The target is a GRAM domain-containing protein from Candidatus Lokiarchaeota archaeon.

Target sequence: MVKLFGKKIRRILEKFNEGDIILVSKWANFFGQKSKGSKQVRGNGVLVLTKEELFFQMFLPKRILKVSINDIIDVKKESHHLRKTKYIDLLKVEFIIENGEEDSVAWWVKKLEDWITKIDVLIK

Starting nanobody (VHH), numbered sequentially along the chain: EVQLVESGGGLVQAGGSLRLFCAASGFISSDQISAWLRQAPGKRREWVALITSRGRKHYADSVKDRFTISRDNAKNTVSLQMNSLKPEDTAIYFCARRIEPSKYLWGQGTQVTVSS

Structure prediction before any mutation:
């Protein structure tokens, strides 16, 4: 899986100074952005945390999302119902967009608690 | 059940200052995100300032560097210090408290009038 997009992952990570990266998920699953409506395409991509921003780039279709750390108002675990009795836990990030309205995004990531803890420290 | 009550509004000359207060009459068990919004005559309501559960502050560009939002968790109050007031700051100011994502409780509002 990760090796199928190895060149893309390397190119994405080259946008960042290695010392500025706090966390990377080379295979994060995007579950949507609230402001984009309910019929969004889910997709895999790279999620990067730095002191300045939370950056996500989807592999296909190409979509880039950037959230400044200063705009994040909360981070939490959100239980998501897949089907029947099957649930997964998502990383949910709530933030303010340019017009002062509230927005949110969600991903599935490995080591979810690390992501929550690291973001929580930054938005303190 | 929970009510928000604003106070501290009034008439002030341009360049002056006011401090608004917002008190909650009950327990809010979920989110502690609080905001101030305002509505001028004939205009739509706009947000002014927000303070997150962790104390991070956000401001509309029109009030940045002049207004300061603060929270006193012991007294369950939120305040808005307004400095260098301008006639365009004239509005009814509303306190809001987030109880769920995108769901806020509102106060009744307090009038702020800035004379030139």
């Amino acid at each position: 899986m990760v090796k199928l997009f190895g060149k893309k992952i390397r190119r994405i990570l080259e946008k960042f100074n290695e010392g500025d990266i706090i966390l990377v998920s080379k295979w994060a699953n995007f579950f949507g952005q609230k402001s984009k409506g309910s019929k969004q395409v889910r997709g895999n991509g790279v999620l990067v945390l730095t002191k300045e921003e939370l950056f996500f780039q989807m592999f296909l279709p190409k979509r880039i999302l950037k959230v400044s750390i200063n705009d994040i108002i909360d981070v939490k675990k959100e239980s998501h119902h897949l089907r029947k009795t099957k649930y997964i836990d998502l990383l949910k990030v709530e933030f303010i967009i340019e017009n002062g309205e509230e927005d949110s995004v969600a991903w599935w990531v490995k080591k979810l608690e690390d992501w929550i803890t690291k973001i929580d420290v930054l938005i303190k | 059940e929970v009510q928000l009550v604003e106070s501290g509004g009034g008439l002030v000359q341009a360049g002056g200052s006011l401090r608004l207060f917002c008190a909650a009459s009950g327990f809010i068990s979920s989110d502690q995100i609080s905001a101030w919004l305002r509505q001028a005559p004939g205009k739509r309501r706009e947000w002014v300032a927000l303070i997150t559960s962790r104390g991070r502050k956000h401001y509309a560009d029109s009030v940045k560097d002049r207004f300061t939002i603060s929270r006193d968790n012991a007294k369950n109050t939120v305040s808005l210090q307004m400095n260098s007031l301008k006639p365009e700051d004239t509005a009814i100011y509303f306190c809001a408290r987030r109880i769920e994502p995108s769901k806020y409780l509102w106060g009744q509002g307090t009038q702020v009038t800035v004379s030139s």

All structures and binding effects described here are computed predictions, not measurements.

Once R98Q is in the binder's CDR3, predicted affinity is lower. Glutamine removes a positive charge, but neither this mutant nor the starting design can be placed reliably on the target, so no contact explains the loss.

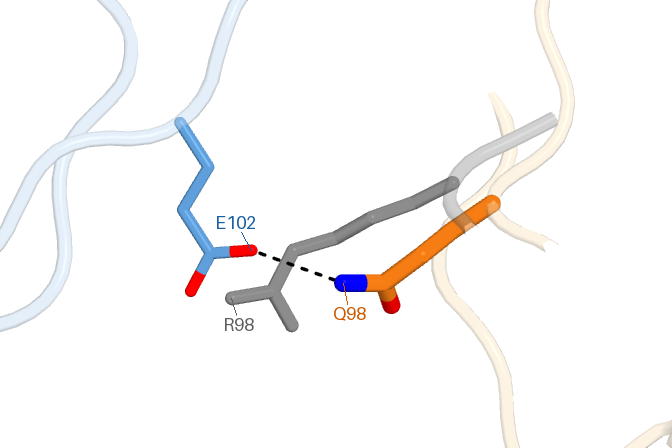
R98Q near target E102, with the old binder laid onto the new pose, the old side chain in gray, the new one in orange and the target residue in blue. Each close-up shows one of several predicted models, with close polar atoms joined by dashes; the discussion ignores those that don't recur across predictions.

Turning to R56L, this mutation is predicted to hurt binding. A long cationic side chain in CDR2 becomes shorter and hydrophobic. The binding mode is again uncertain before and after, which leaves the cause open, and the starting design is retained.

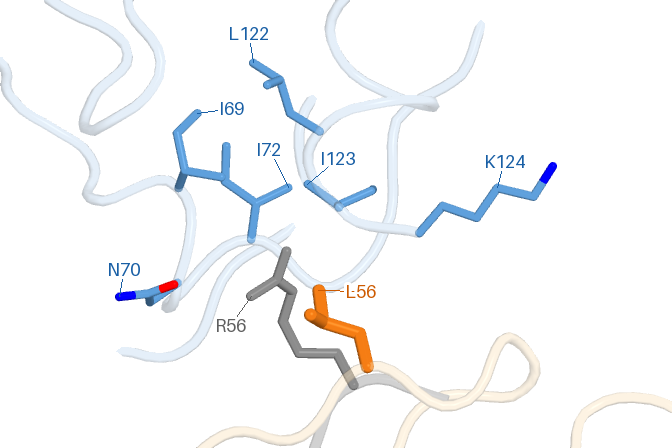
R56L with target I69, N70, I72, L122, I123 and K124.

With S34M+R54Y, the modelled binder appears to bind more tightly. It now adopts a defined pose, in which Y54 in CDR2 hydrogen-bonds to target D120 and rests against target K124. Tyrosine suits such a site, offering a hydroxyl to the carboxylate and a ring to the lysine's aliphatic stem. M34 in CDR1 makes no consistent contact, although an indirect contribution cannot be excluded. Both mutations are carried forward.

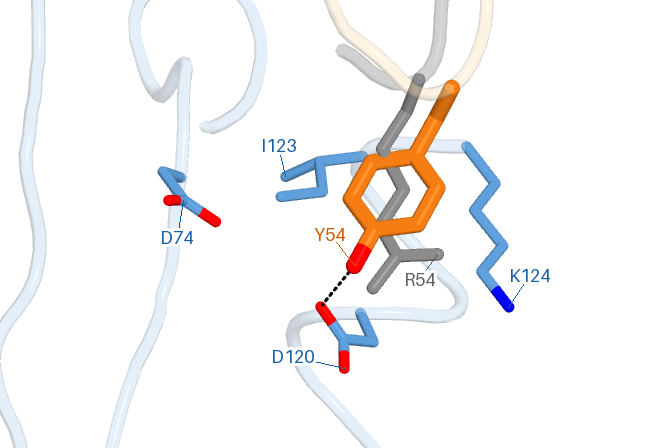
R54Y with target D74, D120, I123 and K124.

In silico, R98K should lower affinity relative to the best design so far. Binder R98 forms salt bridges with target E94 and E102, whereas the lysine mutant has no reliable pose. Charge alone therefore seems insufficient, and the reach and broad guanidinium group of arginine may be needed to span these glutamates.

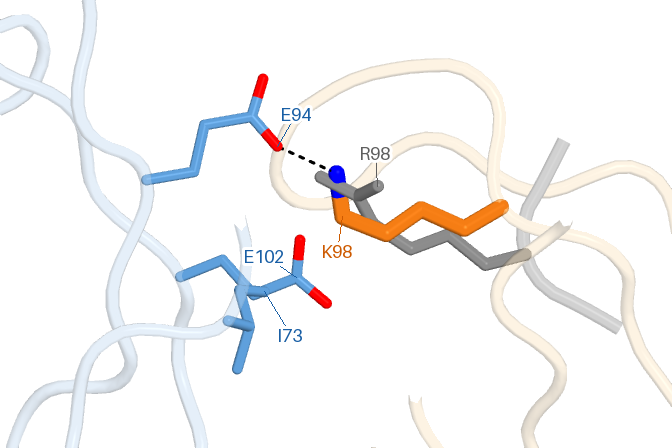
R98K with target I73, E94 and E102.

The Y54D+S102A pair compromises predicted affinity. Before mutation, Y54 engages target D120 and K124, and the backbone of S102 in CDR3 hydrogen-bonds to target E102. Afterwards the pose is uncertain. Aspartate removes the ring and could repel target D120, but the effects of the two mutations cannot be separated.

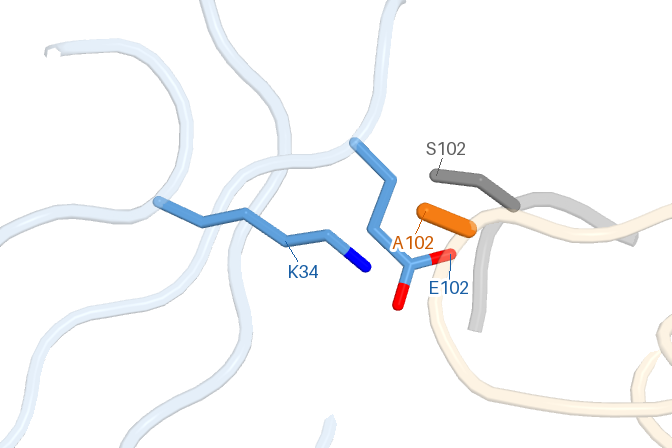
S102A with target K34 and E102.

Once H58F is in CDR2, affinity is expected to be higher. Histidine hydrogen-bonds to the backbone of target N70 and lies against target D71 and I73. Phenylalanine gives up that bond, keeps the packing and also reaches target I96, suggesting that a nonpolar ring better suits this isoleucine patch. Nearby, binder R56 exchanges a backbone hydrogen bond at target L122 for bonds at target N70 and I72. H58F joins the best design so far.

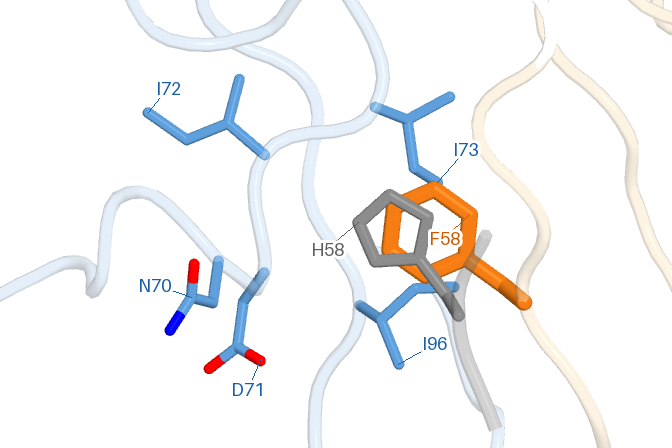
H58F with target N70, D71, I72, I73 and I96.

As for L50F+F58L, this CDR2 pair greatly hurts predicted binding. L50 contacts target I73, and the larger F50 extends to target I96. Meanwhile, L58 keeps only target I73, losing D71 and I96. Moving the ring to position 50 apparently cannot replace it at position 58.

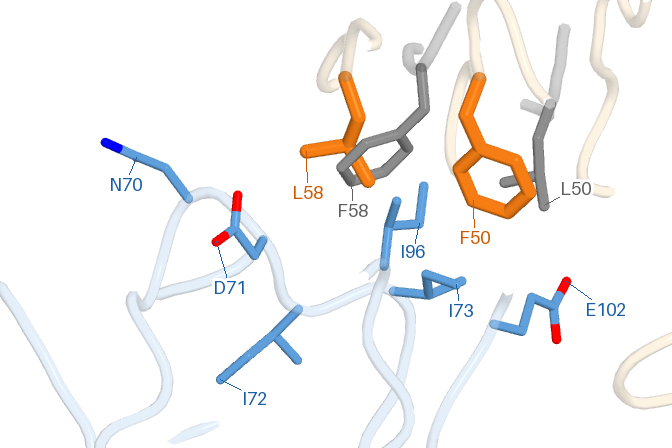
L50F+F58L with target N70, D71, I72, I73, I96 and E102.

With S102G, the binder appears to bind about as tightly in the model. Glycine preserves the hydrogen bond from the binder's backbone to target E102, which probably explains why the serine side chain is dispensable. Without a clear gain, S102 stays.

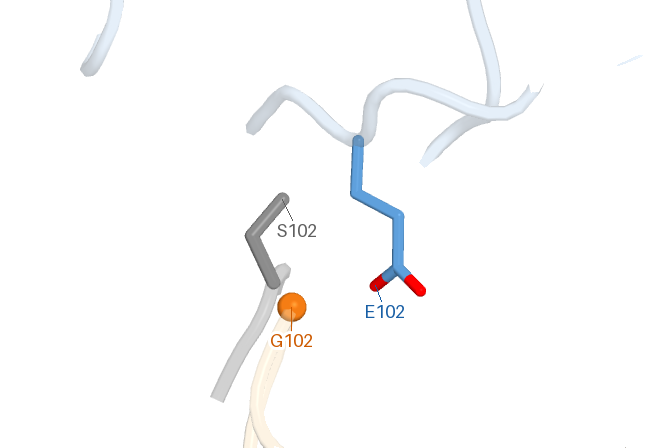
S102G with target E102.

In silico, Y104N should lower affinity sharply. Y104 in CDR3 hydrogen-bonds to target E102, while asparagine makes no lasting target contact, presumably because it is too short. Added packing between binder R98 and that glutamate does not compensate.

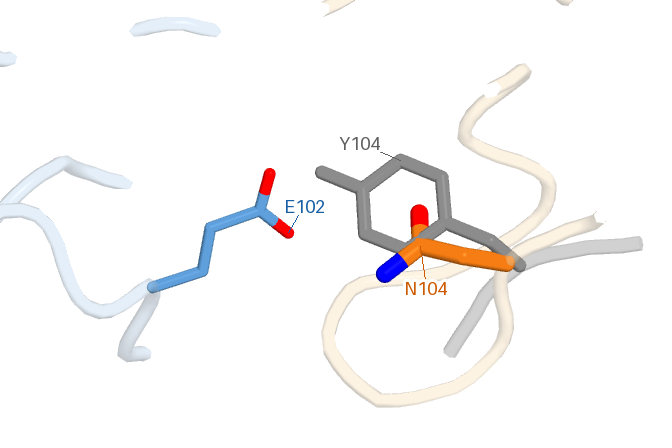
Y104N with target E102.

The I33V+R56N pair compromises computed affinity. In CDR1, I33 only grazes target I73 and D74, and valine settles against target I73. Binder R56 hydrogen-bonds to the target backbone at N70, I72 and I123 and also leans on I123, but asparagine retains only the bond to I123. That loss is a plausible cause, though this mutant alone cannot establish it.

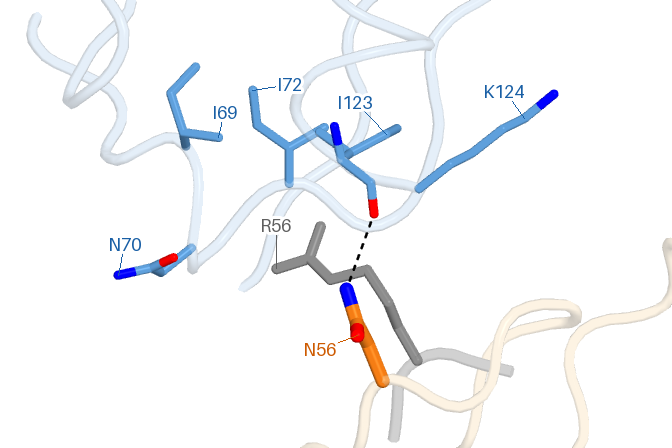
R56N with target I69, N70, I72, I123 and K124.

Once F58L is introduced alone, predicted affinity is lower. Leucine still touches target D71 and I73 but no longer reaches I96, and gains elsewhere, including a salt bridge from binder R44 to target E101, do not make up the difference. The penalty is smaller than for L50F+F58L, implying that L50F adds harm in that pair.

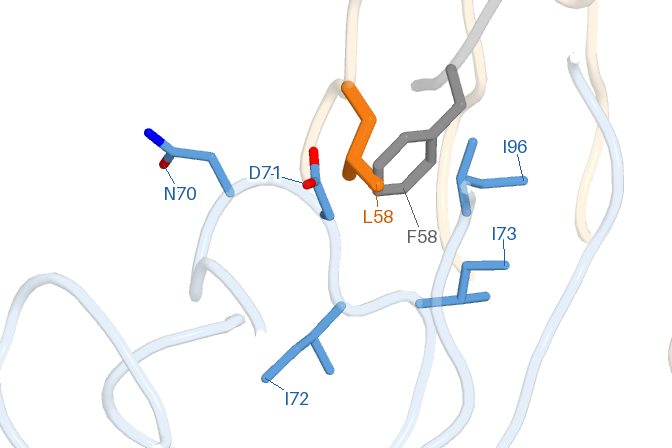
F58L with target N70, D71, I72, I73 and I96.

Returning to R56L, now in the best design so far, the mutation is predicted to hurt binding severely. A leucine side chain cannot donate the hydrogen bonds that arginine makes to the target backbone, and the mutant has no well-defined pose. Hydrophobic character alone seems inadequate here, despite the neighbouring target I123.

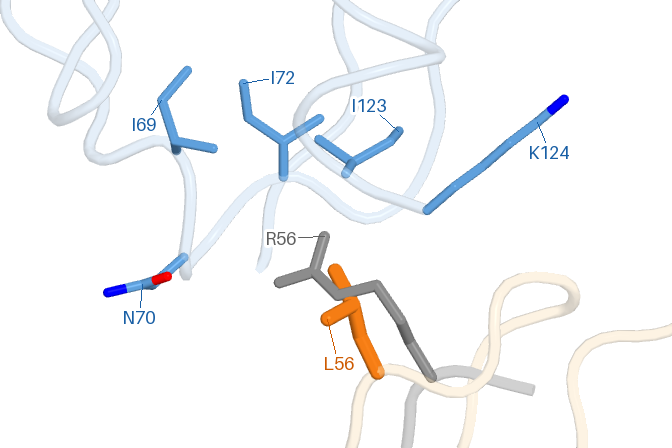
R56L with target I69, N70, I72, I123 and K124.

With R56S, the modelled binder appears to bind less tightly. Like asparagine, serine keeps the backbone hydrogen bond at target I123 but loses those at N70 and I72. Small polar residues thus seem to fill part of arginine's role, without the length to bridge both target segments.

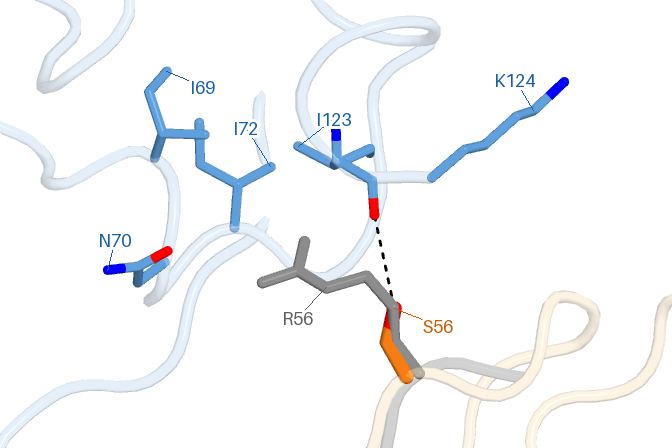
R56S with target I69, N70, I72, I123 and K124.

In silico, L50R+E100I should lower affinity substantially. L50 sits against target I73, and E100 in CDR3 only brushes target E102. The mutant cannot be positioned with confidence. A charge at the hydrophobic patch may be costly, but neither mutation is tested alone.

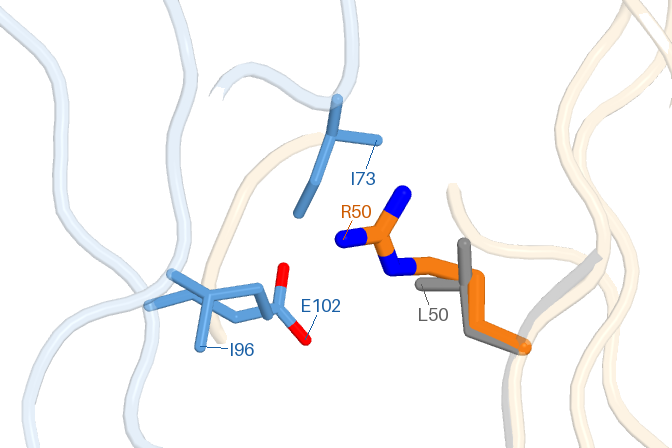
L50R with target I73, I96 and E102, the mutant being laid onto the earlier design's pose.

The I33V mutation alone leaves predicted affinity roughly unchanged. Valine turns a marginal contact into packing against target I73, while binder R56 loses its bond to the backbone of target N70. This neutral result points to R56N as the main liability in I33V+R56N. I33 is retained.

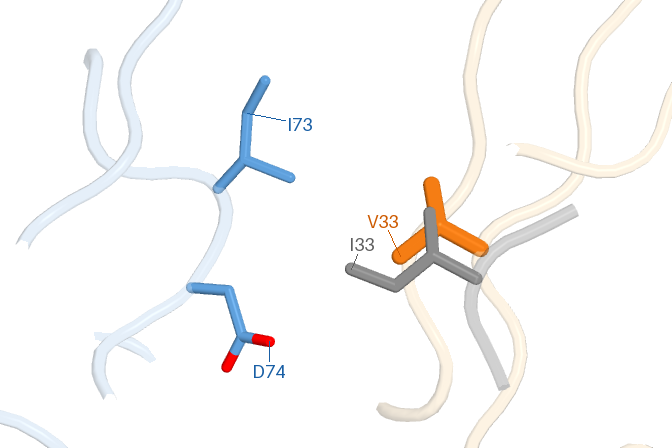
I33V with target I73 and D74.

Once P101K is in CDR3, affinity is expected to be much lower. Proline rests against target E94, whereas lysine only skims target K34. The backbone bond from binder S102 to target E102 also disappears, although binder T52 gains contact with target I73. Proline may hold the loop in a shape that fits the glutamates, a role that added positive charge does not replace.

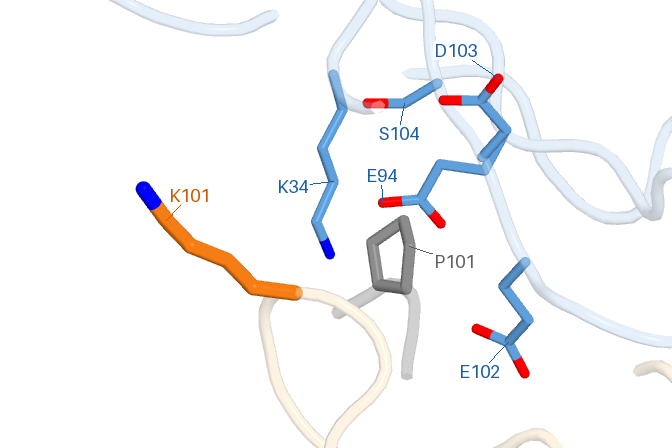
P101K with target K34, E94, E102, D103 and S104.

Turning to S53R, this CDR2 mutation is predicted to help binding. Serine has no persistent target contact, while arginine forms a salt bridge with target D74, probably because it supplies both length and complementary charge. Binder I33 and T52 also gain packing against target I73, and the hydrogen bond from Y54 to target D120 reappears. S53R is kept.

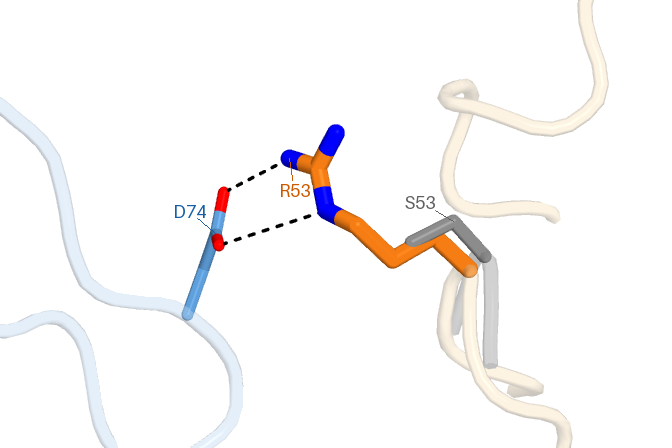
S53R with target D74.

The best design overall is S34M+S53R+R54Y+H58F. It is predicted to bind far better than the starting nanobody, with moderate confidence in the modelled interface.

Final sequence: EVQLVESGGGLVQAGGSLRLFCAASGFISSDQIMAWLRQAPGKRREWVALITRYGRKFYADSVKDRFTISRDNAKNTVSLQMNSLKPEDTAIYFCARRIEPSKYLWGQGTQVTVSS

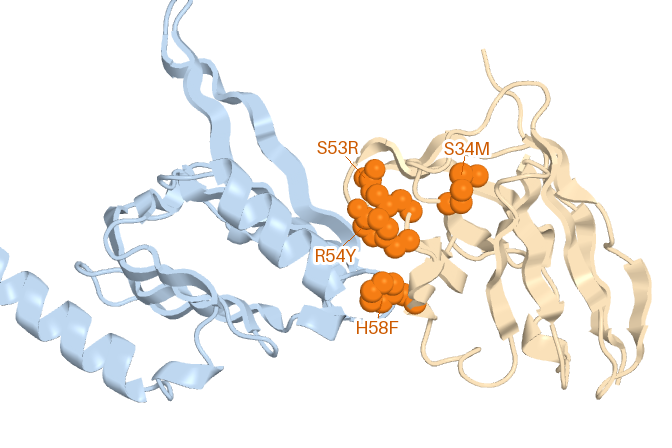
The whole final complex, with the target in pale blue, the binder in pale orange and the side chains that differ from the start as orange spheres.

The predictions favor a binder that covers the hydrophobic patch at target I73 and I96 and surrounds it with long polar side chains. On the patch, they favor a nonpolar aromatic ring at binder position 58 and leucine at 50, supported by I33, T52 and framework W47. At the CDR2 edge, they favor arginine at 53 for target D74, tyrosine at 54 for target D120, I123 and K124, and arginine at 56 for the target backbone. The exact partners of R56 vary between models, and in the final design it bonds to target I69 while lying against I123. In CDR3, the preferred match to target E94 and E102 is arginine at 98, proline at 101 and tyrosine at 104, with a backbone hydrogen bond from position 102.

Valine at binder position 33 and glycine at 102 appear to be tolerated. The predictions disfavor shortening R56, F58 or Y104, putting lysine in place of P101, and replacing R98 even with another cation. Bulk or charge at position 50 and an acid at 54 also look unfavorable, although that evidence comes only from double mutants.